The starting design was a nanobody set against a GIY-YIG nuclease family protein from Ulvibacterium marinum. It held the target through its CDR3 loop, which lay across a helix and an adjacent strand.

Target sequence: MTLPYAVYILKCANGQYYTGFSANLEKRLNAHQNGEVHFTKDKLPFQLVHVSYFVDKKKAYDFERYLKSGSGIAFRNKRLV

Starting nanobody: QVQLVESGGGLVQAGGSLRLSCAASGSIFSNSPVGWYRQAPGKQRELVATISKSGKINYADSVKGRFTISRDNAKNTVYLQMNSLKPEDTAVYYCRHALRENYIFYAYWGQGTQVTVSS

Structure prediction before any mutation:
């Protein structure tokens, strides 16, 4: 059993990280792998390096936004990847 | 490394048929989703047909009823049977394997095979 909302981090082939949100992580990962997401379409292979699951959709969105901020990027680098 | 070997392209008259093959070598991911794409001169690469790991098939509207995708998992080979070919089907056809290992997601492309349909 998994919780419904995922915030995930990909490590791209060029070493950059991508942070995203999805209510259907498998479908979203397929979109990344199929080149349908602009940021990652030319950076394959990528690795799924972190997922956080949430019951509350707003908490998930807020966490994604945090991870994209300066302090969130520092936290990601130190604790998540 | 996964290598994709495409074959079966060529010159054919309108109304004719071709069968494209895409064989994957060195792959332990042979049941991964596979797709055929095409790129005509001056156009963007477009999806033609896909077959999922579970065998679910999707076609572009422009080829439905004329093209059939199939897979032989024992040979790690995917086929595209192209019937009732039209000049607008002229393009370079590419196969693509979507592979996964250890949470790493790969997409491999073949070098393409030319299909030319003369009127």
């Amino acid at each position: 059993m998994t919780l419904p909302y995922a915030v995930y981090i990909l490590k791209c082939a060029n070493g950059q990280y991508y942070t995203g949100f999805s209510a259907n992580l498998e479908k979203r990962l397929n979109a990344h792998q199929n080149g349908e997401v602009h940021f990652t379409k030319d950076k394959l292979p990528f690795q799924l390096v972190h997922v956080s699951y949430f019951v509350d959709k707003k908490k998930a969105y807020d966490f994604e936004r945090y991870l994209k901020s300066g302090s969130g990027i520092a936290f990601r680098n130190k604790r998540l990847v | 490394q996964v290598q994709l070997v495409e074959s079966g392209g060529g010159l054919v008259q309108a109304g004719g048929s071709l069968r494209l093959s895409c064989a994957a070598s060195g792959s332990i991911f042979s049941n991964s989703p596979v797709g055929w794409y095409r790129q005509a001169p001056g156009k963007q690469r477009e999806l033609v047909a896909t077959i999922s790991k579970s065998g679910k098939i999707n076609y572009a509207d422009s080829v439905k009823g004329r093209f059939t995708i199939s897979r032989d998992n024992a040979k790690n080979t995917v086929y595209l049977q192209m019937n009732s070919l039209k000049p607008e089907d002229t393009a370079v056809y590419y196969c693509r394997h979507a592979l996964r290992e250890n949470y790493i997601f790969y997409a491999y492309w073949g070098q393409g095979t030319q299909v030319t349909v003369s009127s």

All the structures and binding changes described here were computed, and none was observed in an experiment. Residues are numbered sequentially along each chain, without an antibody numbering scheme, and mutations always refer to the binder.

On the helix, binder R100 formed a salt bridge with target E26 and hydrogen bonds with N30 and Q33. Target Q33 was a hub: binder A98 rested against it, R96 bonded to its backbone, and the backbones of L99 and Y106 bonded to it as well. R96 also reached target N34. Along the strand, binder Y103 and F105 paired backbone to backbone with target L48 and F46, respectively. The F105 ring sat against target L29, Q33 and F46, while binder I104 leaned on Q47 and Y106 on P45.

The first candidate was R100Q/N102L, and the predicted verdict was a large setback. The complex no longer had a reliable pose, so the new contacts could not be read. Binder N102 had only grazed target Q47, whereas R100 had tied the loop to the helix. Glutamine can form hydrogen bonds but is shorter than arginine and uncharged, so loss of the salt bridge to target E26 was a plausible cause, although the leucine may have contributed.

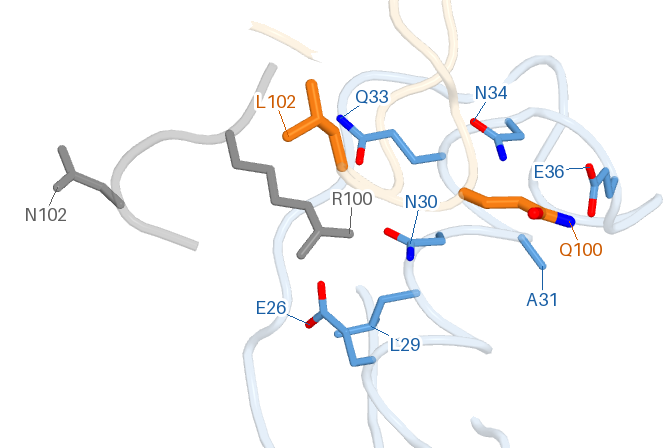
R100Q/N102L laid onto the earlier design's pose near target E26, N30 and Q33, with old side chains in gray, new ones in orange and target residues in blue. Each close-up shows one of several predicted models, with close polar atoms joined by dashes; the text goes by what most predictions agree on, which may be fewer bonds.

With I104T, predicted binding came out about equal to that of the running best, still the starting design. The isoleucine had packed against target Q47, and the smaller threonine only brushed P45, F46 and Q47. Both side chains branch at the beta carbon and suit an extended backbone, which may explain why the lighter contact cost so little.

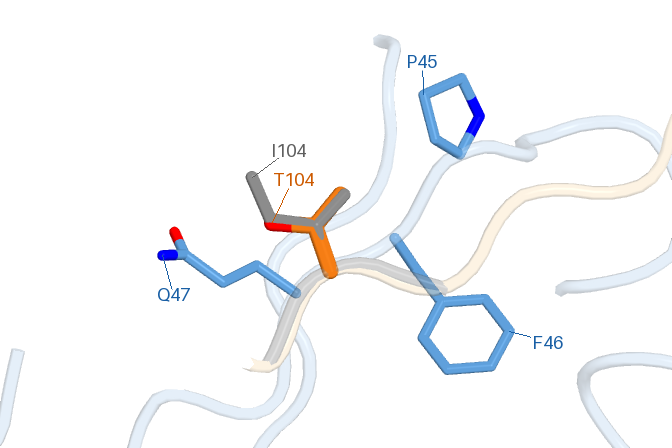
I104T beside target P45, F46 and Q47.

If tested, V34A/A107E would be expected to come out level with the running best. Binder position 34, in CDR1, had no lasting contact with the target as either valine or alanine. Binder A107 had skimmed target Q33 and L44, and the longer glutamate settled against L44, presumably through the hydrocarbon part of its side chain. That added contact brought no net gain.

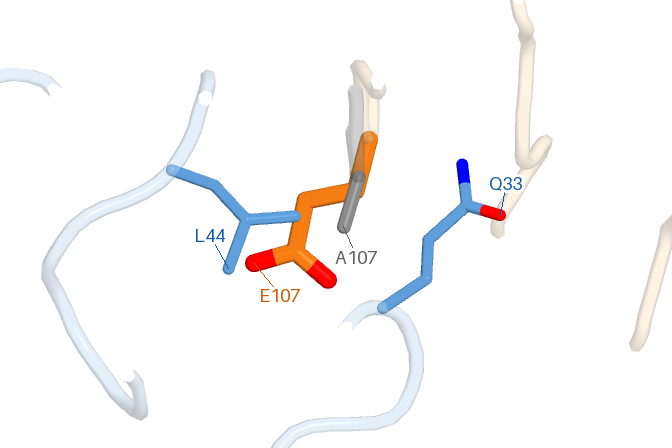
A107E with target Q33 and L44.

For the Y103R/Y106F variant, the modelled interface bound less well. The contacts did not explain this: binder position 103 still paired with the backbone of target L48, and position 106 kept both its backbone bond to Q33 and its packing on P45. Replacing a ring with a flexible, charged arginine was the more drastic chemical change, but the loss of the Y106 hydroxyl could not be excluded as a cause.

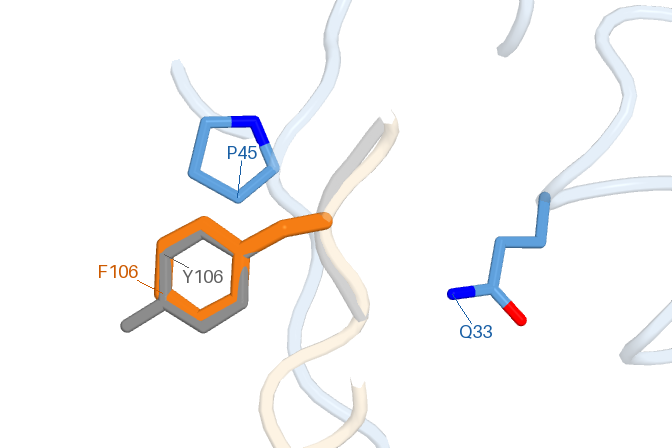
Y106F next to target Q33 and P45.

The model suggested that L99Y/Y103F left affinity where it was. Both binder positions engaged the target through their backbones, 99 with Q33 and 103 with L48, and both kept those bonds. A backbone hydrogen bond can survive a new side chain provided the loop holds its shape, as it apparently did here.

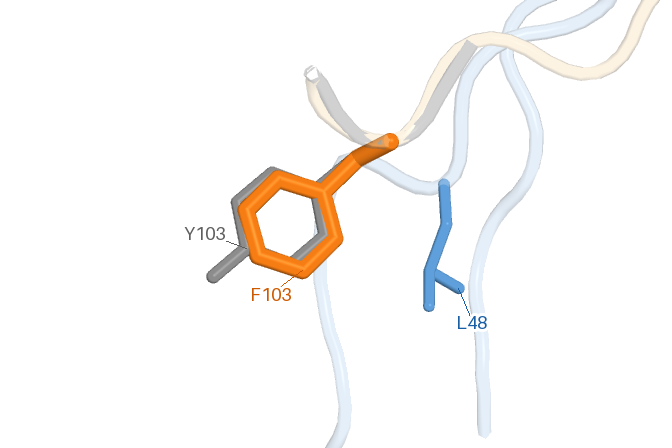
Y103F alongside target L48.

R100S/N102D amounted to a large predicted setback. Again the nanobody could not be placed on the target with any certainty. Serine is too short to reproduce the reach of binder R100 to target E26, N30 and Q33, and aspartate, replacing an asparagine that scarcely met Q47, added negative charge to a loop facing an acidic residue. Either change could have hurt.

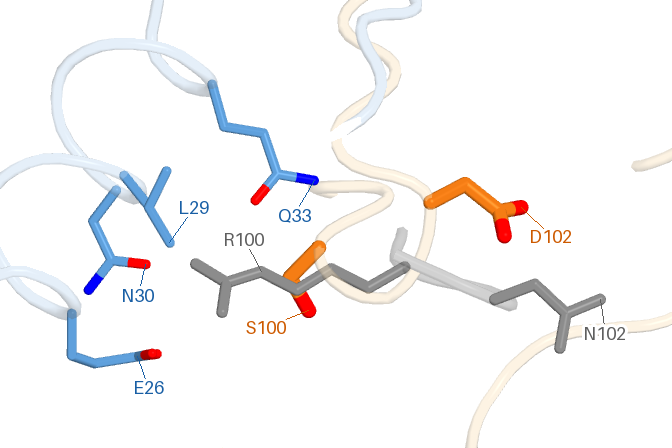
R100S/N102D laid onto the earlier design's pose, with target E26, L29, N30 and Q33.

With R100L/Y103R, computed binding came out weaker than for the running best. Leucine at binder position 100 gave up the salt bridge and hydrogen bonds and found no stable contact in their place. Arginine at 103 lost the backbone pairing with target L48 and merely skirted the strand. Binder Y37 now touched target N34, and I104 touched P45, but these gains evidently did not make up for loosening both the helix and strand attachments.

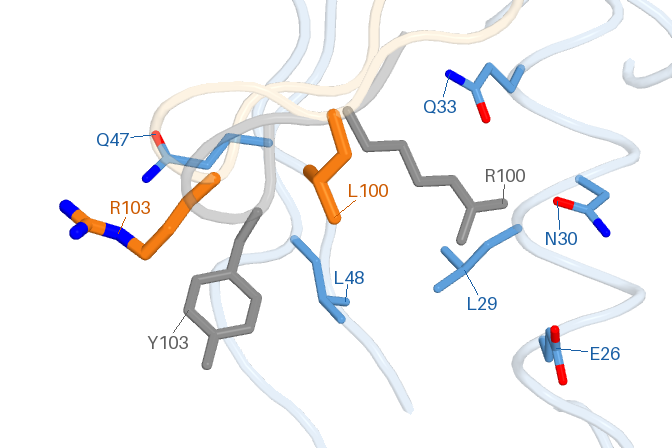
R100L/Y103R with target E26, N30, Q33, Q47 and L48.

In a test, R100F/F105W would be expected to fall behind the running best. Tryptophan at binder position 105 kept the backbone bond to target F46 and the packing on L29, Q33 and F46, and it extended to L48. Phenylalanine at 100, however, made only glancing contact with Q33 and had no charge to offer E26. The lost polar contacts seemed the likelier cause, leaving the merit of tryptophan itself unknown.

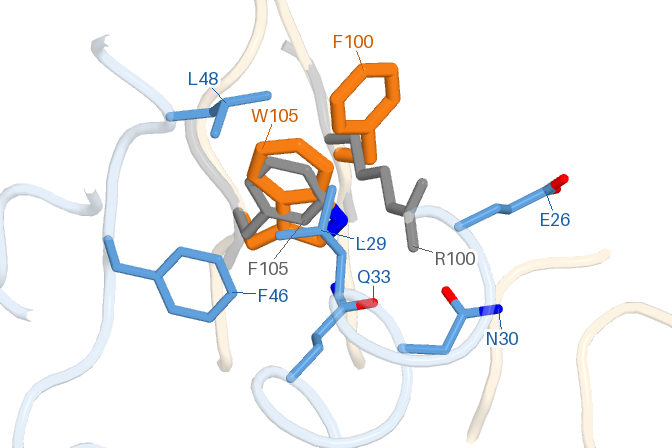
F105W/R100F among target E26, L29, Q33, F46 and L48.

The A98K/A107E variant was predicted to bind no differently. Lysine at binder position 98 packed on target Q33 as alanine had and added a hydrogen bond to N34, but binder R96 lost its own bond to N34. This looked like an exchange of one donor for another. Glutamate at 107 again lay against target L44, and the starting design remained the running best.

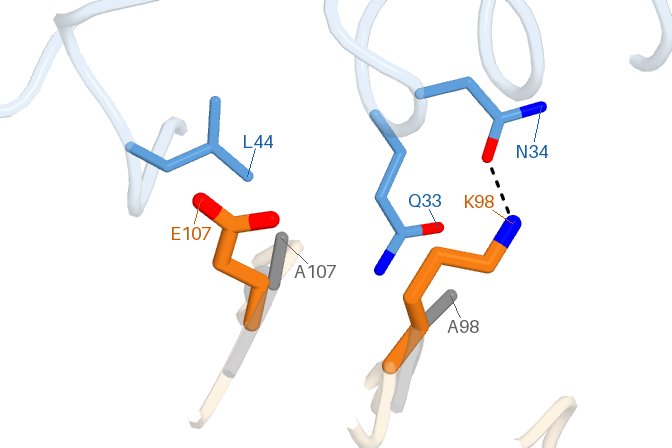
A98K/A107E near target Q33, N34 and L44.

According to the model, L99P left affinity far lower than before. No dependable pose emerged. Binder L99 had bonded to target Q33 through its backbone, and that bond had survived a change to tyrosine. Proline lacks an amide hydrogen and restricts backbone rotation, so it probably removed the bond, distorted the loop just ahead of R100, or both.

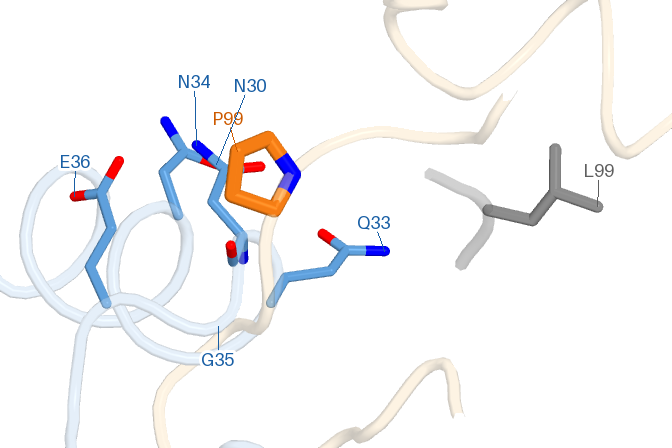
L99P laid onto the earlier design's pose beside target N30, Q33 and N34.

The predicted verdict on A98T/I104T was an improvement. Where alanine had simply rested on target Q33, binder T98 added a backbone hydrogen bond to it and also touched L44. T104 packed on Q47 as isoleucine had. The wider interface rearranged: binder P33 in CDR1 came against target Q33 and N34, and S52 in CDR2 against N34. Meanwhile, the hydrogen bonds from binder R96 to N34, L99 to Q33 and R100 to N30 disappeared.

Since I104T alone had been neutral, A98T was the likely driver, perhaps by reseating the nanobody so that its other loops reached the helix. Both mutations were carried forward in the new running best.

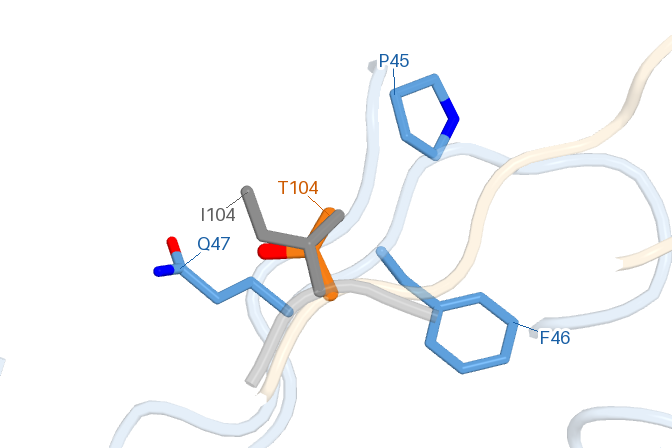
I104T with target P45, F46 and Q47.

With N102G added, predicted binding came out stronger than for the running best. Neither asparagine nor glycine held a steady contact with the target, so the effect appeared indirect. Glycine allows backbone angles that other residues find costly, and it may have eased the turn in CDR3. Consistent with that, neighboring binder Y103 began packing on target L29, and binder K53 gained a hydrogen bond to Q33. N102G joined the running best.

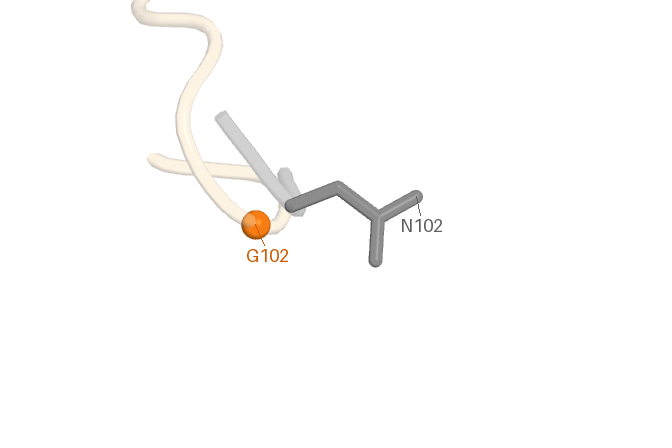
N102G, with no target residue close enough to be drawn.

If tested, K53T/A107E would be expected to come out ahead of the running best. Binder K53, in CDR2, had bonded to target N30 and Q33, packed on N30 and made a backbone bond to N34. Threonine kept that backbone bond, packed on Q33 and N34, and added a further hydrogen bond to N34. A short polar side chain may suit this close approach better than a long, mobile lysine.

Binder position 107 packed on target L44 both before and after. A107E had also appeared in neutral pairs, which pointed toward K53T without isolating it. Both mutations were kept.

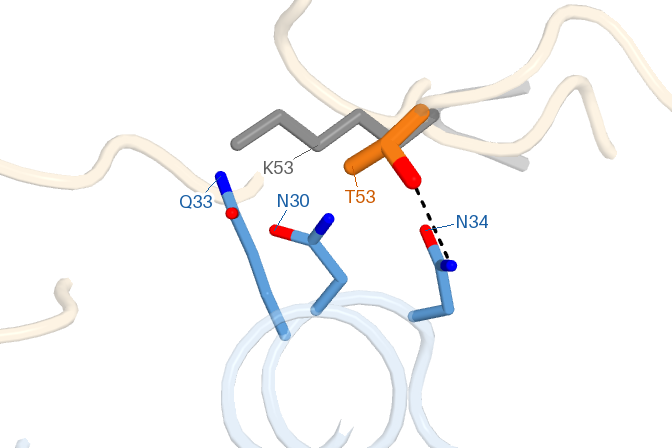
K53T beside target N30, Q33 and N34.

For the Y103K/T104F variant, the computed interface bound more weakly. By now the side chain of binder Y103 was well engaged, with its ring against target L29 and L48 and a hydrogen bond to E26. Lysine kept the backbone pairing with L48 but traded those side-chain contacts for packing on Q47. Phenylalanine at 104 lay on Q47 as threonine had, and binder T53 picked up a contact with N30. Losing the tyrosine was the most apparent cost.

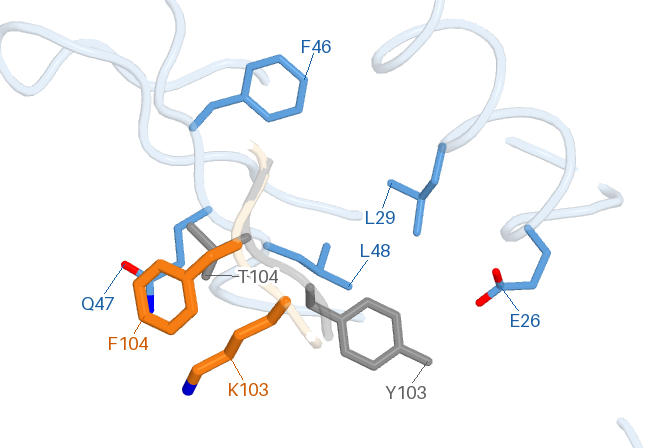
Y103K/T104F with target E26, L29, F46, Q47 and L48.

The model suggested that Y103I/E107P lowered affinity. Isoleucine, like lysine, retained the backbone bond to target L48 and packed on Q47, abandoning E26 and the side-chain contacts with L29 and L48. Proline at binder position 107 kept L44 and added P45, and binder S52 touched N34. Although the proline may have played a part, a hydrophobic side chain did not seem enough to replace the ring and hydroxyl of tyrosine.

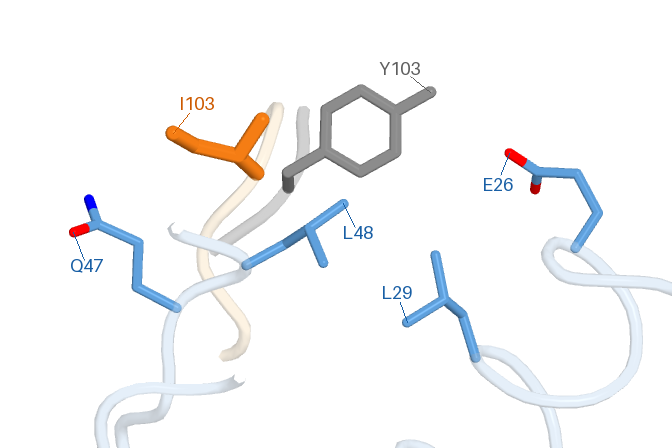
Y103I near target E26, L29, Q47 and L48.

T53K/T98A, which restored the starting residues at both positions, was a large predicted setback. Binder K53 now only grazed target N30, without the threonine's hold on Q33 and N34, and A98 packed on Q33 without the backbone bond. The original bonds from binder R96 and L99 to Q33 returned, but P33 left Q33, and Y103 lost E26 and L29. The threonines therefore appeared to support the rearranged interface as a whole, although their individual shares could not be separated.

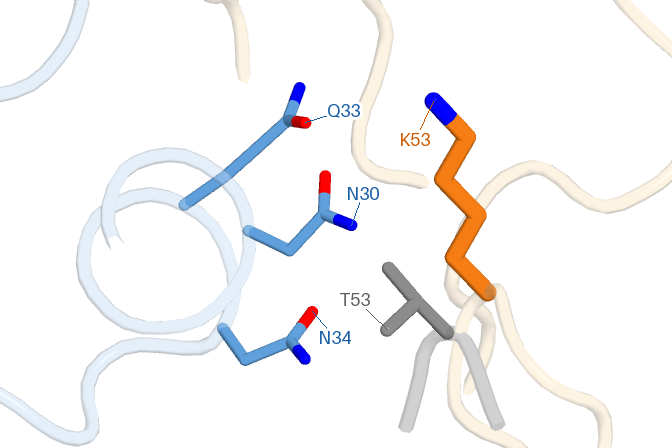
T53K with target N30, Q33 and N34.

The best design overall carried K53T/A98T/N102G/I104T/A107E. It had a confidently modelled interface and was predicted to bind far better than the starting nanobody.

Final nanobody: QVQLVESGGGLVQAGGSLRLSCAASGSIFSNSPVGWYRQAPGKQRELVATISTSGKINYADSVKGRFTISRDNAKNTVYLQMNSLKPEDTAVYYCRHTLREGYTFYEYWGQGTQVTVSS

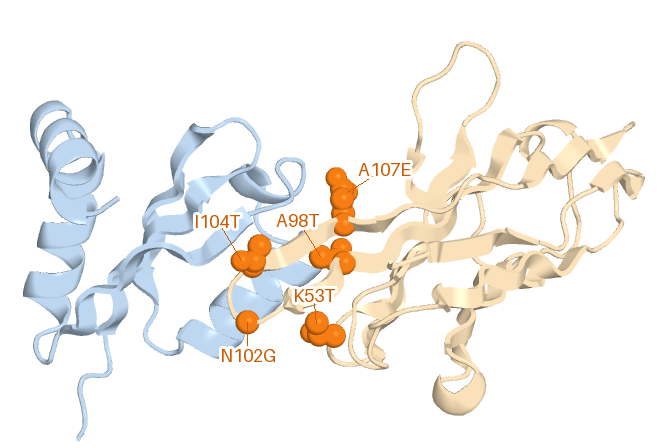
The whole final complex, with the target in pale blue, the binder in pale orange and the side chains that differ from the start as orange spheres.

For this target, the predictions favored a binder that held the helix and the strand together. On the helix, they favored compact threonines at binder positions 53 and 98, gathered with P33 around target Q33 and N34, and arginine at 100 to pair with target E26. On the strand, they favored aromatic residues at binder positions 103 and 105, with backbones bonded to target L48 and F46 and rings against L29. Tyrosine at 103 also reached E26. Glycine was preferred at 102, apparently for the shape of the loop, while binder Y106 covered target P45, and positions 104 and 107 tolerated some variety against Q47 and L44.

The predictions argued against proline at binder position 99 and against giving up both threonines at 53 and 98. They also disfavored every candidate that replaced R100 or put a nonaromatic residue at 103, although each of those carried a second mutation.